An arginine on a surface helix, one of a run of basic side chains, sets the character of this site on the target, the CutA1 divalent ion tolerance protein from the Parcubacteria group. The binder is an antibody Fv, with a heavy and a light chain. The structures and the binding outcomes below are all computed predictions, not measurements.

Target sequence: MVLVSVTFPTMSEARRFSKKLVRQRLAACVNIHPIESIYWWKGKLVHTQEAIAEAKTVNGKVSAIKRFVQKNHSDQIPAVIVTSVRDTLSSYRKWVAIETHKHARS

Starting Fv, heavy then light: VH: EVHLVESGGGLVQPGRSLRLSCAASGFTISSSWMHWVRQAPGKGLEWVSDIRNSRGSTGYADSVKGRFTVSRDNAKNSLYLQMNSLRGEDTAIYYCAKEELVDSEEYEYAMAVWGQGTTVTVSS VL: DIQMTQSPILLSASVGDRVTITCRASQSIVNELNWYQQRTNGSPRLLIYAASKLHSGVPSRFSGSGSGTDFTLTINSLQPDDEADYYCQQDLDLRPMTFGAGTRLEIK

Modelled complex:
């Protein structure tokens, strides 16, 4: 089981992306969080409101998610971070595996 | 009321440039996801370009990449398409279109607002 | 890119008929499909979004169905004002979005 985190400029873009991930069975669940981002950009310290989509999925879906991000994301170099899950409830791990191996449905 | 009006079409020779405009009213273009879509004579619709409400991110169809530039002027509430190195294949009606939240319960978006189009003819 | 294939290219029917137009995607797009109507000299008009949802102000004689790769637009009890070109469009992939080549519906 892995978490795939994708940062978006807006909550609406994060929601649109997350629905598409779940509908395609690329993730079992996506948690969407408003965030503040602070970073240097072109010599200026930027402080802005953004959103993060945190997908619960399996390692076998990571490449498909990255490709889908490239086809959908506003940024040319979007922040996509994959985190290995060391441990979780066995029932939750099983649920994630089941939901990501079903055929895509509407 | 939300309206889009394209202008700037005309007859140009191959290799020349043309700039299209799309004037928006009833909404703020800088907060909207905007598209250019074209239709060659007797043909179907082809997505050309977008500019997003997020930091002005832009995207292009492969057929126009490197030749066309989409931009906006937030003070004039207008969308532009700069078309350089025009070819015969670029002959079309050009529409601007806006993404709308067409279903707030399911968070569905679609291009629900379109301008009347402006015609570009590239002919030698 | 996701290619969209429409059929038929040309459809001729009479007022009151039930007609269907089909659209096939080159890969699964789940339900991420929109249908547009374009009357002669007119702009595209959204009819159906999310494969089957009727856009506000569109008559209920229009309906959409399908998921995955195969989709249909159905017009029940065809009216004279339905003479138009019809396009499907996928928005699963947004750069680029892609359209079918269109179906011309003519009224006899």
């Amino acid at each position: 089981m892995v978490l795939v985190s994708v940062t978006f400029p807006t909550m609406s873009e994060a929601r649109r992306f997350s629905k598409k991930l779940v509908r395609q069975r690329l993730a079992a669940c996506v948690n969407i969080h408003p965030i503040e981002s602070i970073y240097w950009w072109k010599g200026k310290l930027v402080h802005t409101q953004e959103a993060i989509a945190e997908a619960k999925t399996v390692n076998g879906k990571v490449s498909a998610i990255k490709r889908f991000v490239q086809k959908n994301h506003s940024d040319q170099i979007p922040a996509v971070i994959v985190t290995s899950v060391r441990d979780t409830l066995s029932s939750y791990r099983k649920w994630v595996a089941i939901e990501t191996h079903k055929h895509a449905r509407s | 009321e939300v309206h889009l009006v394209e202008s700037g079409g005309g007859l140009v020779q191959p290799g020349r440039s043309l700039r299209l405009s799309c004037a928006a009213s009833g909404f703020t273009i800088s907060s909207s996801w905007m598209h250019w879509v074209r239709q060659a004579p007797g043909k179907g619709l082809e997505w050309v370009s977008d500019i997003r409400n997020s930091r002005g991110s832009t995207g292009y169809a492969d057929s126009v990449k490197g030749r066309f530039t989409v931009s906006r002027d937030n003070a004039k509430n207008s969308l532009y398409l700069q078309m350089n190195s025009l070819r015969g294949e670029d002959t079309a009606i050009y529409y601007c279109a806006k993404e709308e939240l067409v279903d707030s319960e399911e968070y569905e978006y679609a291009m629900a607002v379109w301008g009347q189009g402006t015609t570009v003819t590239v002919s030698s | 890119d996701i290619q969209m294939t429409q059929s038929p290219i040309l459809l001729s029917a009479s007022v009151g008929d039930r007609v269907t137009i089909t659209c096939r995607a080159s890969q699964s797009i789940v339900n991420e499909l929109n249908w547009y109507q374009q009357r002669t000299n007119g702009s595209p008009r959204l009819l159906i979004y999310a494969a089957s949802k009727l856009h506000s102000g569109v008559p209920s004689r229009f309906s959409g169905s399908g998921s995955g790769t195969d989709f249909t637009l159905t017009i029940n009890s065809l009216q004279p004002d339905d003479e138009a070109d019809y396009y499907c469009q996928q928005d699963l992939d947004l750069r680029p979005m892609t359209f079918g080549a269109g179906t011309r519906l003519e009224i006899k």

Residues are numbered sequentially along each chain, not by an antibody scheme. The arginine is target Arg16. Its helix also carries Arg15, Lys19, Lys20 and Arg23, with acidic Glu13 near one end. Beside it, a second helix offers Phe68 and Lys71 and leads into a loop with Ser74 and Asp75. Pro9 and the strand residues Tyr39 and Glu50 complete the surface. In the starting model, the heavy chain reaches Pro9, Glu13 and the loop through CDR-H2 and the basic helix through CDR-H3, while light CDR-L1 and CDR-L3 cover Lys20, Arg23, Phe68 and Lys71.

Each round mutates the running best, which is at first the starting Fv.

### Round 1

Heavy Ser54→Leu/Tyr109→Gln and light Leu92→Val/Leu94→Tyr are far inferior by the score, and the running best stays. In the running best, heavy Ser54 (CDR-H2) touches target Pro9 and heavy Tyr109 (CDR-H3) lies against Arg16. In CDR-L3, light Leu92 covers Lys20, Gln24 and Phe68, and its backbone hydrogen-bonds to Lys20 and Asn72; light Leu94 sits on Arg16 and Asn72. The variant yields no dependable pose, so its new contacts cannot be read. One possible reason is that valine, shorter than leucine, fills the space by Phe68 less well, but four mutations share the result.

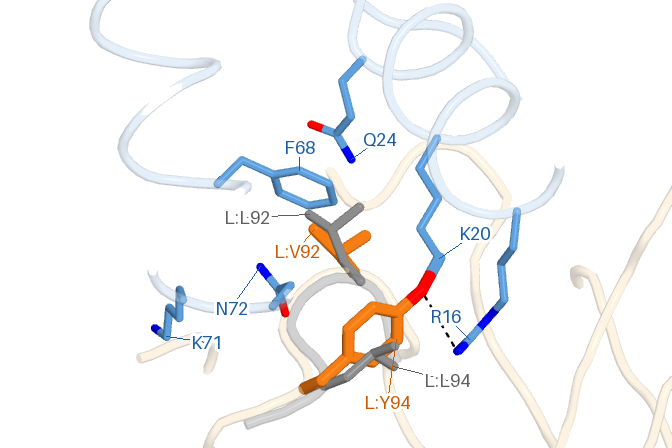
Light Leu92→Val and Leu94→Tyr near target Arg16, Lys20, Gln24, Phe68, Lys71 and Asn72, with the old side chains gray, the new ones orange and the target blue. Each close-up shows one of several predicted models, with close polar atoms joined by dashes; some don't hold up in repeat predictions, and the text doesn't count them.

### Round 2

Heavy Ser54→Thr with light Leu92→Tyr/Arg95→Pro is again far inferior by the score; nothing is carried forward. Besides the Ser54 and Leu92 contacts already described, this round alters light Arg95 in CDR-L3, whose backbone pairs with that of target Lys71 and whose side chain hydrogen-bonds to the backbone of Ser74. The model gives no trustworthy placement for the variant. Proline cannot replace arginine's long, polar side chain, which plausibly costs the Ser74 contact, though the round does not separate this from the other changes.

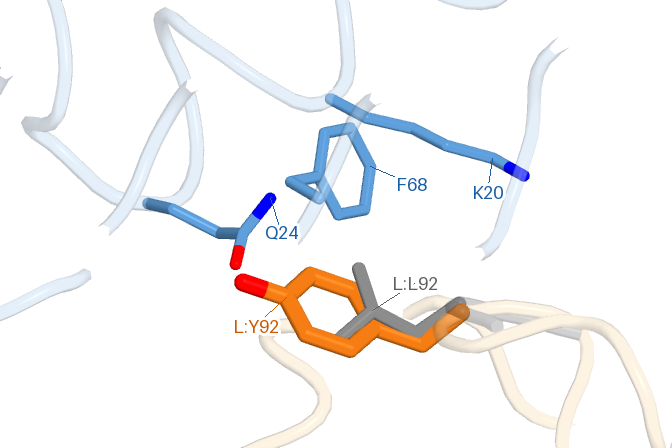
Light Leu92→Tyr, laid onto the earlier design's pose, beside target Lys20, Gln24 and Phe68.

### Round 3

Heavy Arg55→His/Glu99→Trp and light Val30→Gln prove inferior by the score, so the running best is unchanged. Heavy Arg55 (CDR-H2) forms salt bridges with target Glu50 and Asp75 and rests on Pro9; His55 instead packs against Tyr39 and hydrogen-bonds to it. Heavy Glu99 (CDR-H3) has a salt bridge with Arg16, which Trp99 replaces with packing alone. Light Val30 (CDR-L1) touches Arg23, Gln24 and Arg105, whereas Gln30 keeps only Arg23. The likeliest cost is the loss of charge pairing at both heavy positions, although the mutations were tested together.

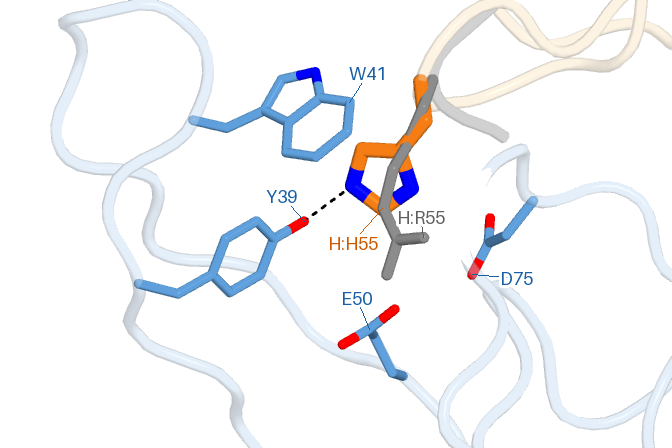
Heavy Arg55→His, with the old binder laid onto the new pose, near target Tyr39, Trp41, Glu50 and Asp75.

### Round 4

With heavy Asn53→Arg and light Leu92→Gln/Leu94→Gly/Arg95→Pro, the variant is far inferior by the score and is set aside. Heavy Asn53 (CDR-H2) has no lasting target contact to lose. The three light mutations all fall in CDR-L3, on the residues that cover Phe68, Arg16 and the Lys71 to Ser74 stretch. No reliable pose emerges. Glutamine is polar and glycine has no side chain, so a weaker nonpolar surface in this loop is a reasonable inference, but not one that the round can assign to a single position.

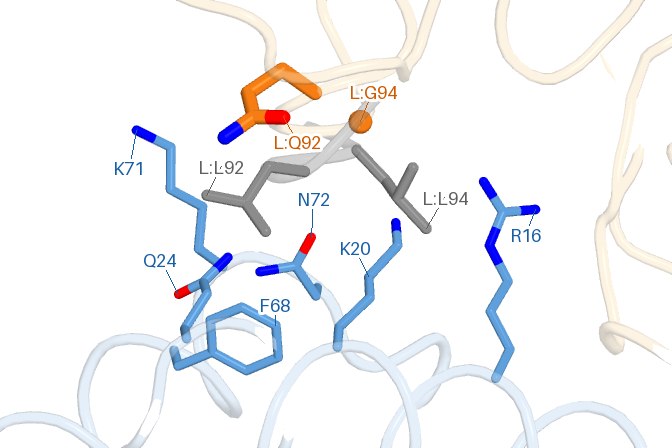
Light Leu92→Gln and Leu94→Gly near target Arg16, Lys20, Gln24, Phe68, Lys71 and Asn72.

### Round 5

Heavy Arg52→His joined with light Leu92→Phe/Leu94→Trp scores far inferior, leaving the running best in place. Heavy Arg52 (CDR-H2) is busy: it forms a salt bridge with target Glu13, hydrogen-bonds to Ser74 and to the backbone of Asn72, and packs against Ser74. Both light replacements are larger and aromatic. The model cannot place the variant with confidence. Added bulk in CDR-L3 may be hard to accommodate, yet the loss of Arg52 could matter as much.

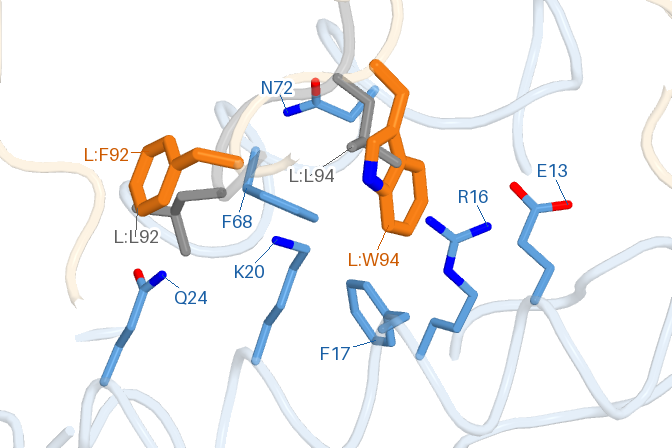
Light Leu92→Phe and Leu94→Trp near target Glu13, Arg16, Phe17, Lys20, Gln24, Phe68 and Asn72.

### Round 6

Heavy Arg52→Leu and light Leu92→Gln/Asp93→Gln together are far inferior by the score, and none is kept. Leucine has no charge to offer target Glu13 in place of Arg52. Light Asp93 (CDR-L3) lies against Lys71, and Gln93 removes its negative charge. Again there is no dependable pose to compare. Lost charge complementarity at positions 52 and 93 is a plausible contributor, with the polar swap at Leu92 an equally live one.

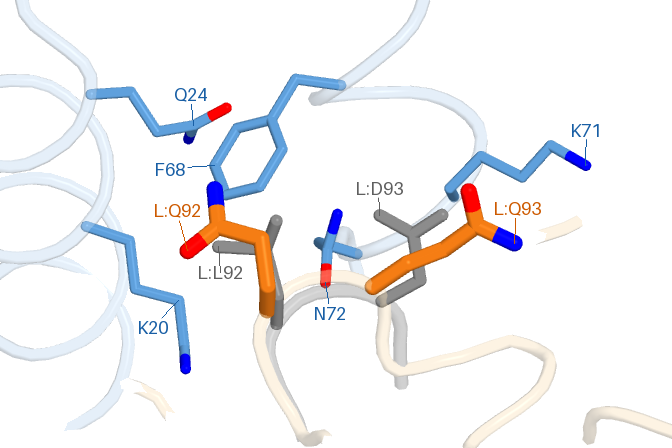
Light Leu92→Gln and Asp93→Gln near target Lys20, Gln24, Phe68, Lys71 and Asn72.

### Round 7

Heavy Trp33→Phe/Glu106→Asn/Glu108→Asp is superior by the score, and all three mutations enter the running best. Trp33 (CDR-H1) only grazes target Arg16, whereas Phe33 packs against Glu13. In CDR-H3, Glu106 gives up its salt bridge and backbone hydrogen bond with Lys19, and Asn106 lies only loosely near Lys19 and Arg23. Asp108 keeps the bridge to Arg23 but not the one to Lys19. The light chain also loses the Asp91 bridge to Arg16 and the packing of Asn31 on Arg23. With so many charged contacts gone, the listed contacts do not explain the gain.

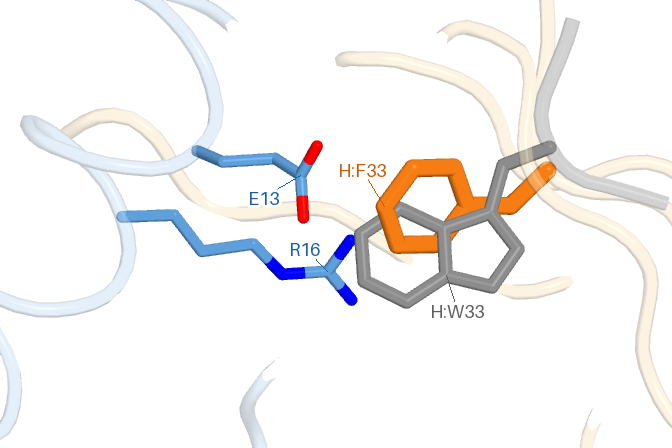
Heavy Trp33→Phe beside target Glu13 and Arg16.

### Round 8

Light Leu92→Gly, tested alone, is far inferior by the score; Leu92 stays. In the running best its side chain packs on target Gln24 and Phe68, while its backbone hydrogen-bonds to Lys20 and Asn72. Glycine keeps a backbone but has no side chain, and the model finds no dependable pose. Because nothing else changes, the predicted loss belongs to this position, most simply through the missing nonpolar side chain.

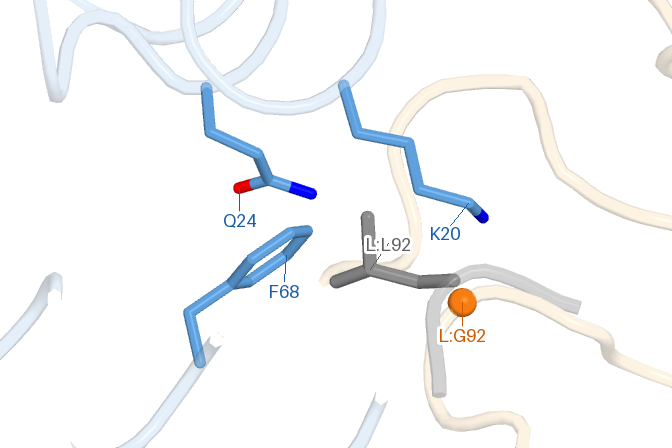
Light Leu92→Gly near target Lys20, Gln24 and Phe68.

### Round 9

Heavy Glu99→Trp/Tyr107→Lys/Tyr109→Gln, all in CDR-H3, is inferior by the score and goes no further. Glu99 loses its salt bridge with target Arg16, with Trp99 making only slight contact there. Tyr107 packs on Arg15 and Lys19; Lys107 hardly meets Lys19. Gln109 trades Tyr109's packing on Arg16 for a hydrogen bond. Elsewhere, heavy Arg52 comes close to the like-charged Arg16, and Phe33 leaves Glu13. Removing a negative charge and adding a positive one beside a basic helix is probably unfavorable, though the three effects cannot be separated.

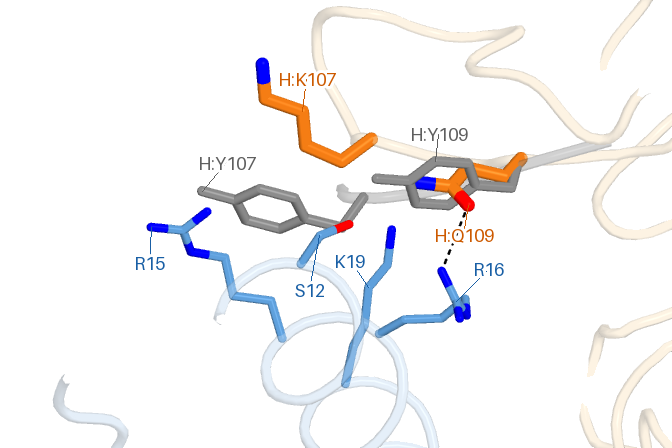
Heavy Tyr107→Lys and Tyr109→Gln near target Ser12, Arg15, Arg16 and Lys19.

### Round 10

Combining heavy Ser57→Ala/Glu99→Gln/Asp108→Tyr with light Arg95→Tyr gives a far inferior result by the score, and the running best holds. Heavy Ser57 (CDR-H2) packs on target Ser74 and hydrogen-bonds to its backbone, a bond that alanine's side chain cannot make. Glu99 and Asp108 hold salt bridges with Arg16 and Arg23, and light Arg95 reaches the backbone of His73 and Ser74. The variant has no reliable pose. Loss of two negative charges facing arginines is a sensible partial explanation, no more.

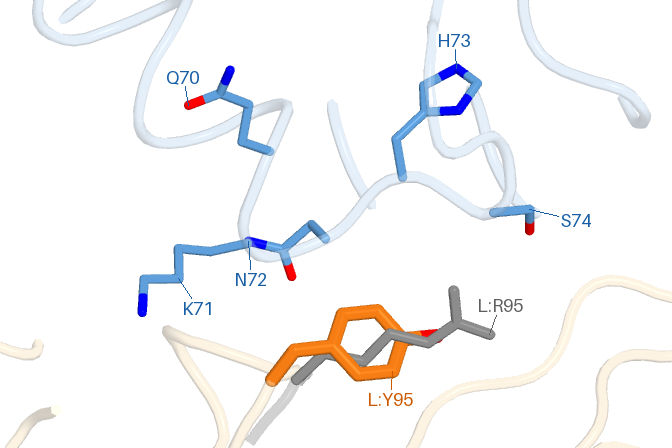
Light Arg95→Tyr, laid onto the earlier design's pose, near target Gln70, Lys71, Asn72, His73 and Ser74.

### Round 11

Heavy Phe33→Ile, a single mutation in CDR-H1, is inferior by the score, so Phe33 remains. Phe33 packs against target Glu13; Ile33 makes only a glancing contact with Arg16. The smaller, nonaromatic side chain probably covers less of the surface here. As the only change, it carries the whole predicted drop.

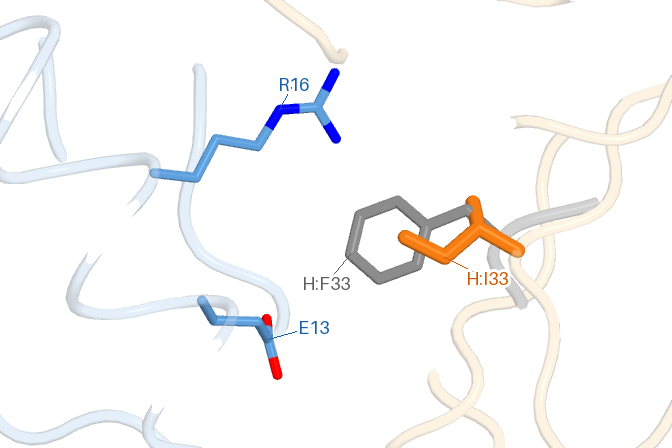
Heavy Phe33→Ile beside target Glu13 and Arg16.

### Round 12

Light Asn31→Asp, again a lone mutation, is superior by the score and becomes part of the running best. Asn31 (CDR-L1) packs on target Ser106. Asp31 keeps that contact and adds a salt bridge with Arg23. Neighbors shift too: heavy Asp108 and light Glu32 exchange their bridges to Arg23 for bridges to Lys19, and heavy Arg55 gains a hydrogen bond to Tyr39. A new negative charge facing a basic patch is the likely reason.

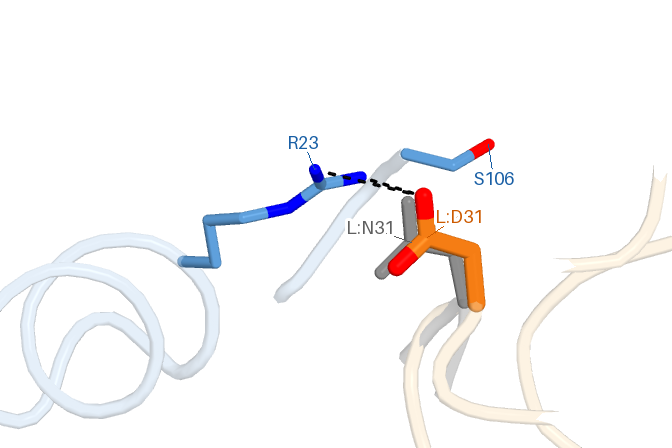
Light Asn31→Asp near target Arg23 and Ser106.

### Round 13

Heavy Asn53→His/Arg55→Pro/Ser57→Lys, all in CDR-H2, is far inferior by the score and is dropped. Here the pose can be read. His53 packs on target Thr10, and Lys57 touches Pro9 and Ser74 and forms a salt bridge with Asp75. Pro55, however, has no steady contact, so Arg55's bridges to Glu50 and Asp75 and its bond to Tyr39 disappear. Arg52 also loses its hydrogen bonds to Ser74 and the Asn72 backbone. The new lysine apparently does not make up for the lost arginine contacts.

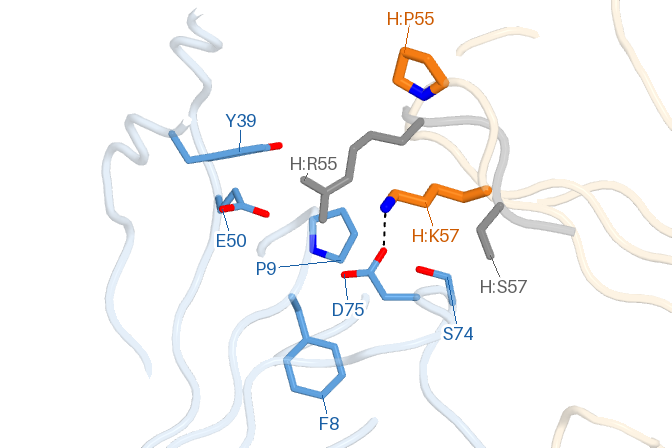
Heavy Arg55→Pro and Ser57→Lys near target Phe8, Pro9, Tyr39, Glu50, Ser74 and Asp75.

### Round 14

Heavy Phe33→Leu/Ser57→Phe/Tyr107→Phe plus light Pro96→Ser is far inferior by the score; the running best survives intact. Phe33 packs on target Glu13, Ser57 bonds to the Ser74 backbone, Tyr107 covers Arg15, and light Pro96 (CDR-L3) makes slight contact with Lys71. No confident placement is found. Phenylalanine at position 57 is bulky and cannot hydrogen-bond through its side chain, which may contribute, but the mutations are not separated.

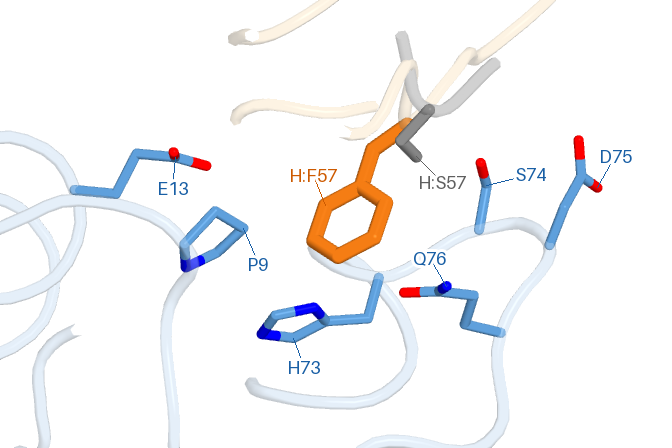
Heavy Ser57→Phe near target Pro9, Glu13, His73, Ser74, Asp75 and Gln76.

### Round 15

Heavy Ser54→Lys/Val102→Leu/Asn106→Glu/Tyr107→Phe is superior by the score, and all four mutations are carried forward. Ser54 only brushes target Pro9 and Thr10; Lys54 packs on both and hydrogen-bonds to the backbone of Pro9 and Gln49. In CDR-H3, Glu106 retains the backbone bond to Lys19 and adds a salt bridge with Arg23. Phe107 still packs on Arg15, and residue 102 has no steady contact before or after. Light Ser67 gains a hydrogen bond to Ser106, while Phe33 loses its packing on Glu13. The added polar and charged contacts plausibly help, without showing which mutation matters most.

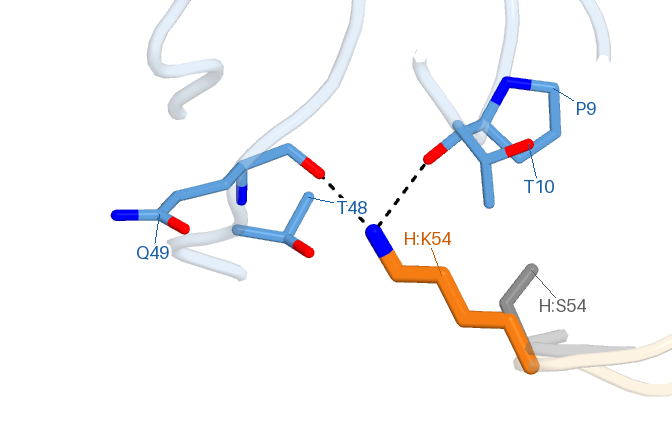
Heavy Ser54→Lys near target Pro9, Thr10, Thr48 and Gln49.

### Final design and lessons

The Round 15 variant is the overall best, far superior to the starting Fv by the score.

Final Fv, heavy then light: VH: EVHLVESGGGLVQPGRSLRLSCAASGFTISSSFMHWVRQAPGKGLEWVSDIRNKRGSTGYADSVKGRFTVSRDNAKNSLYLQMNSLRGEDTAIYYCAKEELLDSEEFDYAMAVWGQGTTVTVSS VL: DIQMTQSPILLSASVGDRVTITCRASQSIVDELNWYQQRTNGSPRLLIYAASKLHSGVPSRFSGSGSGTDFTLTINSLQPDDEADYYCQQDLDLRPMTFGAGTRLEIK

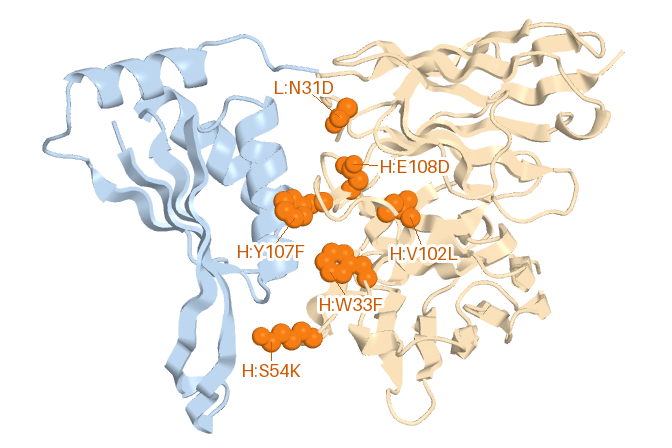
The whole final complex, with the target pale blue, the binder pale orange and the side chains that differ from the start shown as orange spheres.

The predictions favor a binder that sets negative charge against the basic helix. Light Asp31 has the clearest support, having been tested alone. Heavy Glu99, Glu106 and Asp108 fit the same pattern, but only in combinations, and Round 7 improves even while Glu106 is absent. Tryptophan or glutamine at 99 and tyrosine at 108 appear only in losing sets.

Light Leu92 is the firmest nonpolar position: glycine fails alone, and valine, tyrosine, phenylalanine and glutamine fail in company. Leu94 and Arg95 are best left alone too, on less certain evidence. At heavy 33, phenylalanine is favored over isoleucine, although its contact with Glu13 is absent from the final model.

In CDR-H2, the acidic spots Glu13, Glu50 and Asp75 call for positive charge, supplied by Arg52 and Arg55. Lys54 appears to suit the neighboring Pro9 and Gln49 backbone, and small, polar Ser57 suits Ser74. Replacements at 52, 55 and 57 all belong to losing sets, so caution there is reasonable rather than proven. What the predictions advise against, then, is positive charge facing the basic helix, loss of the arginines facing the acids, and any trimming of Leu92; only the last was tested in isolation.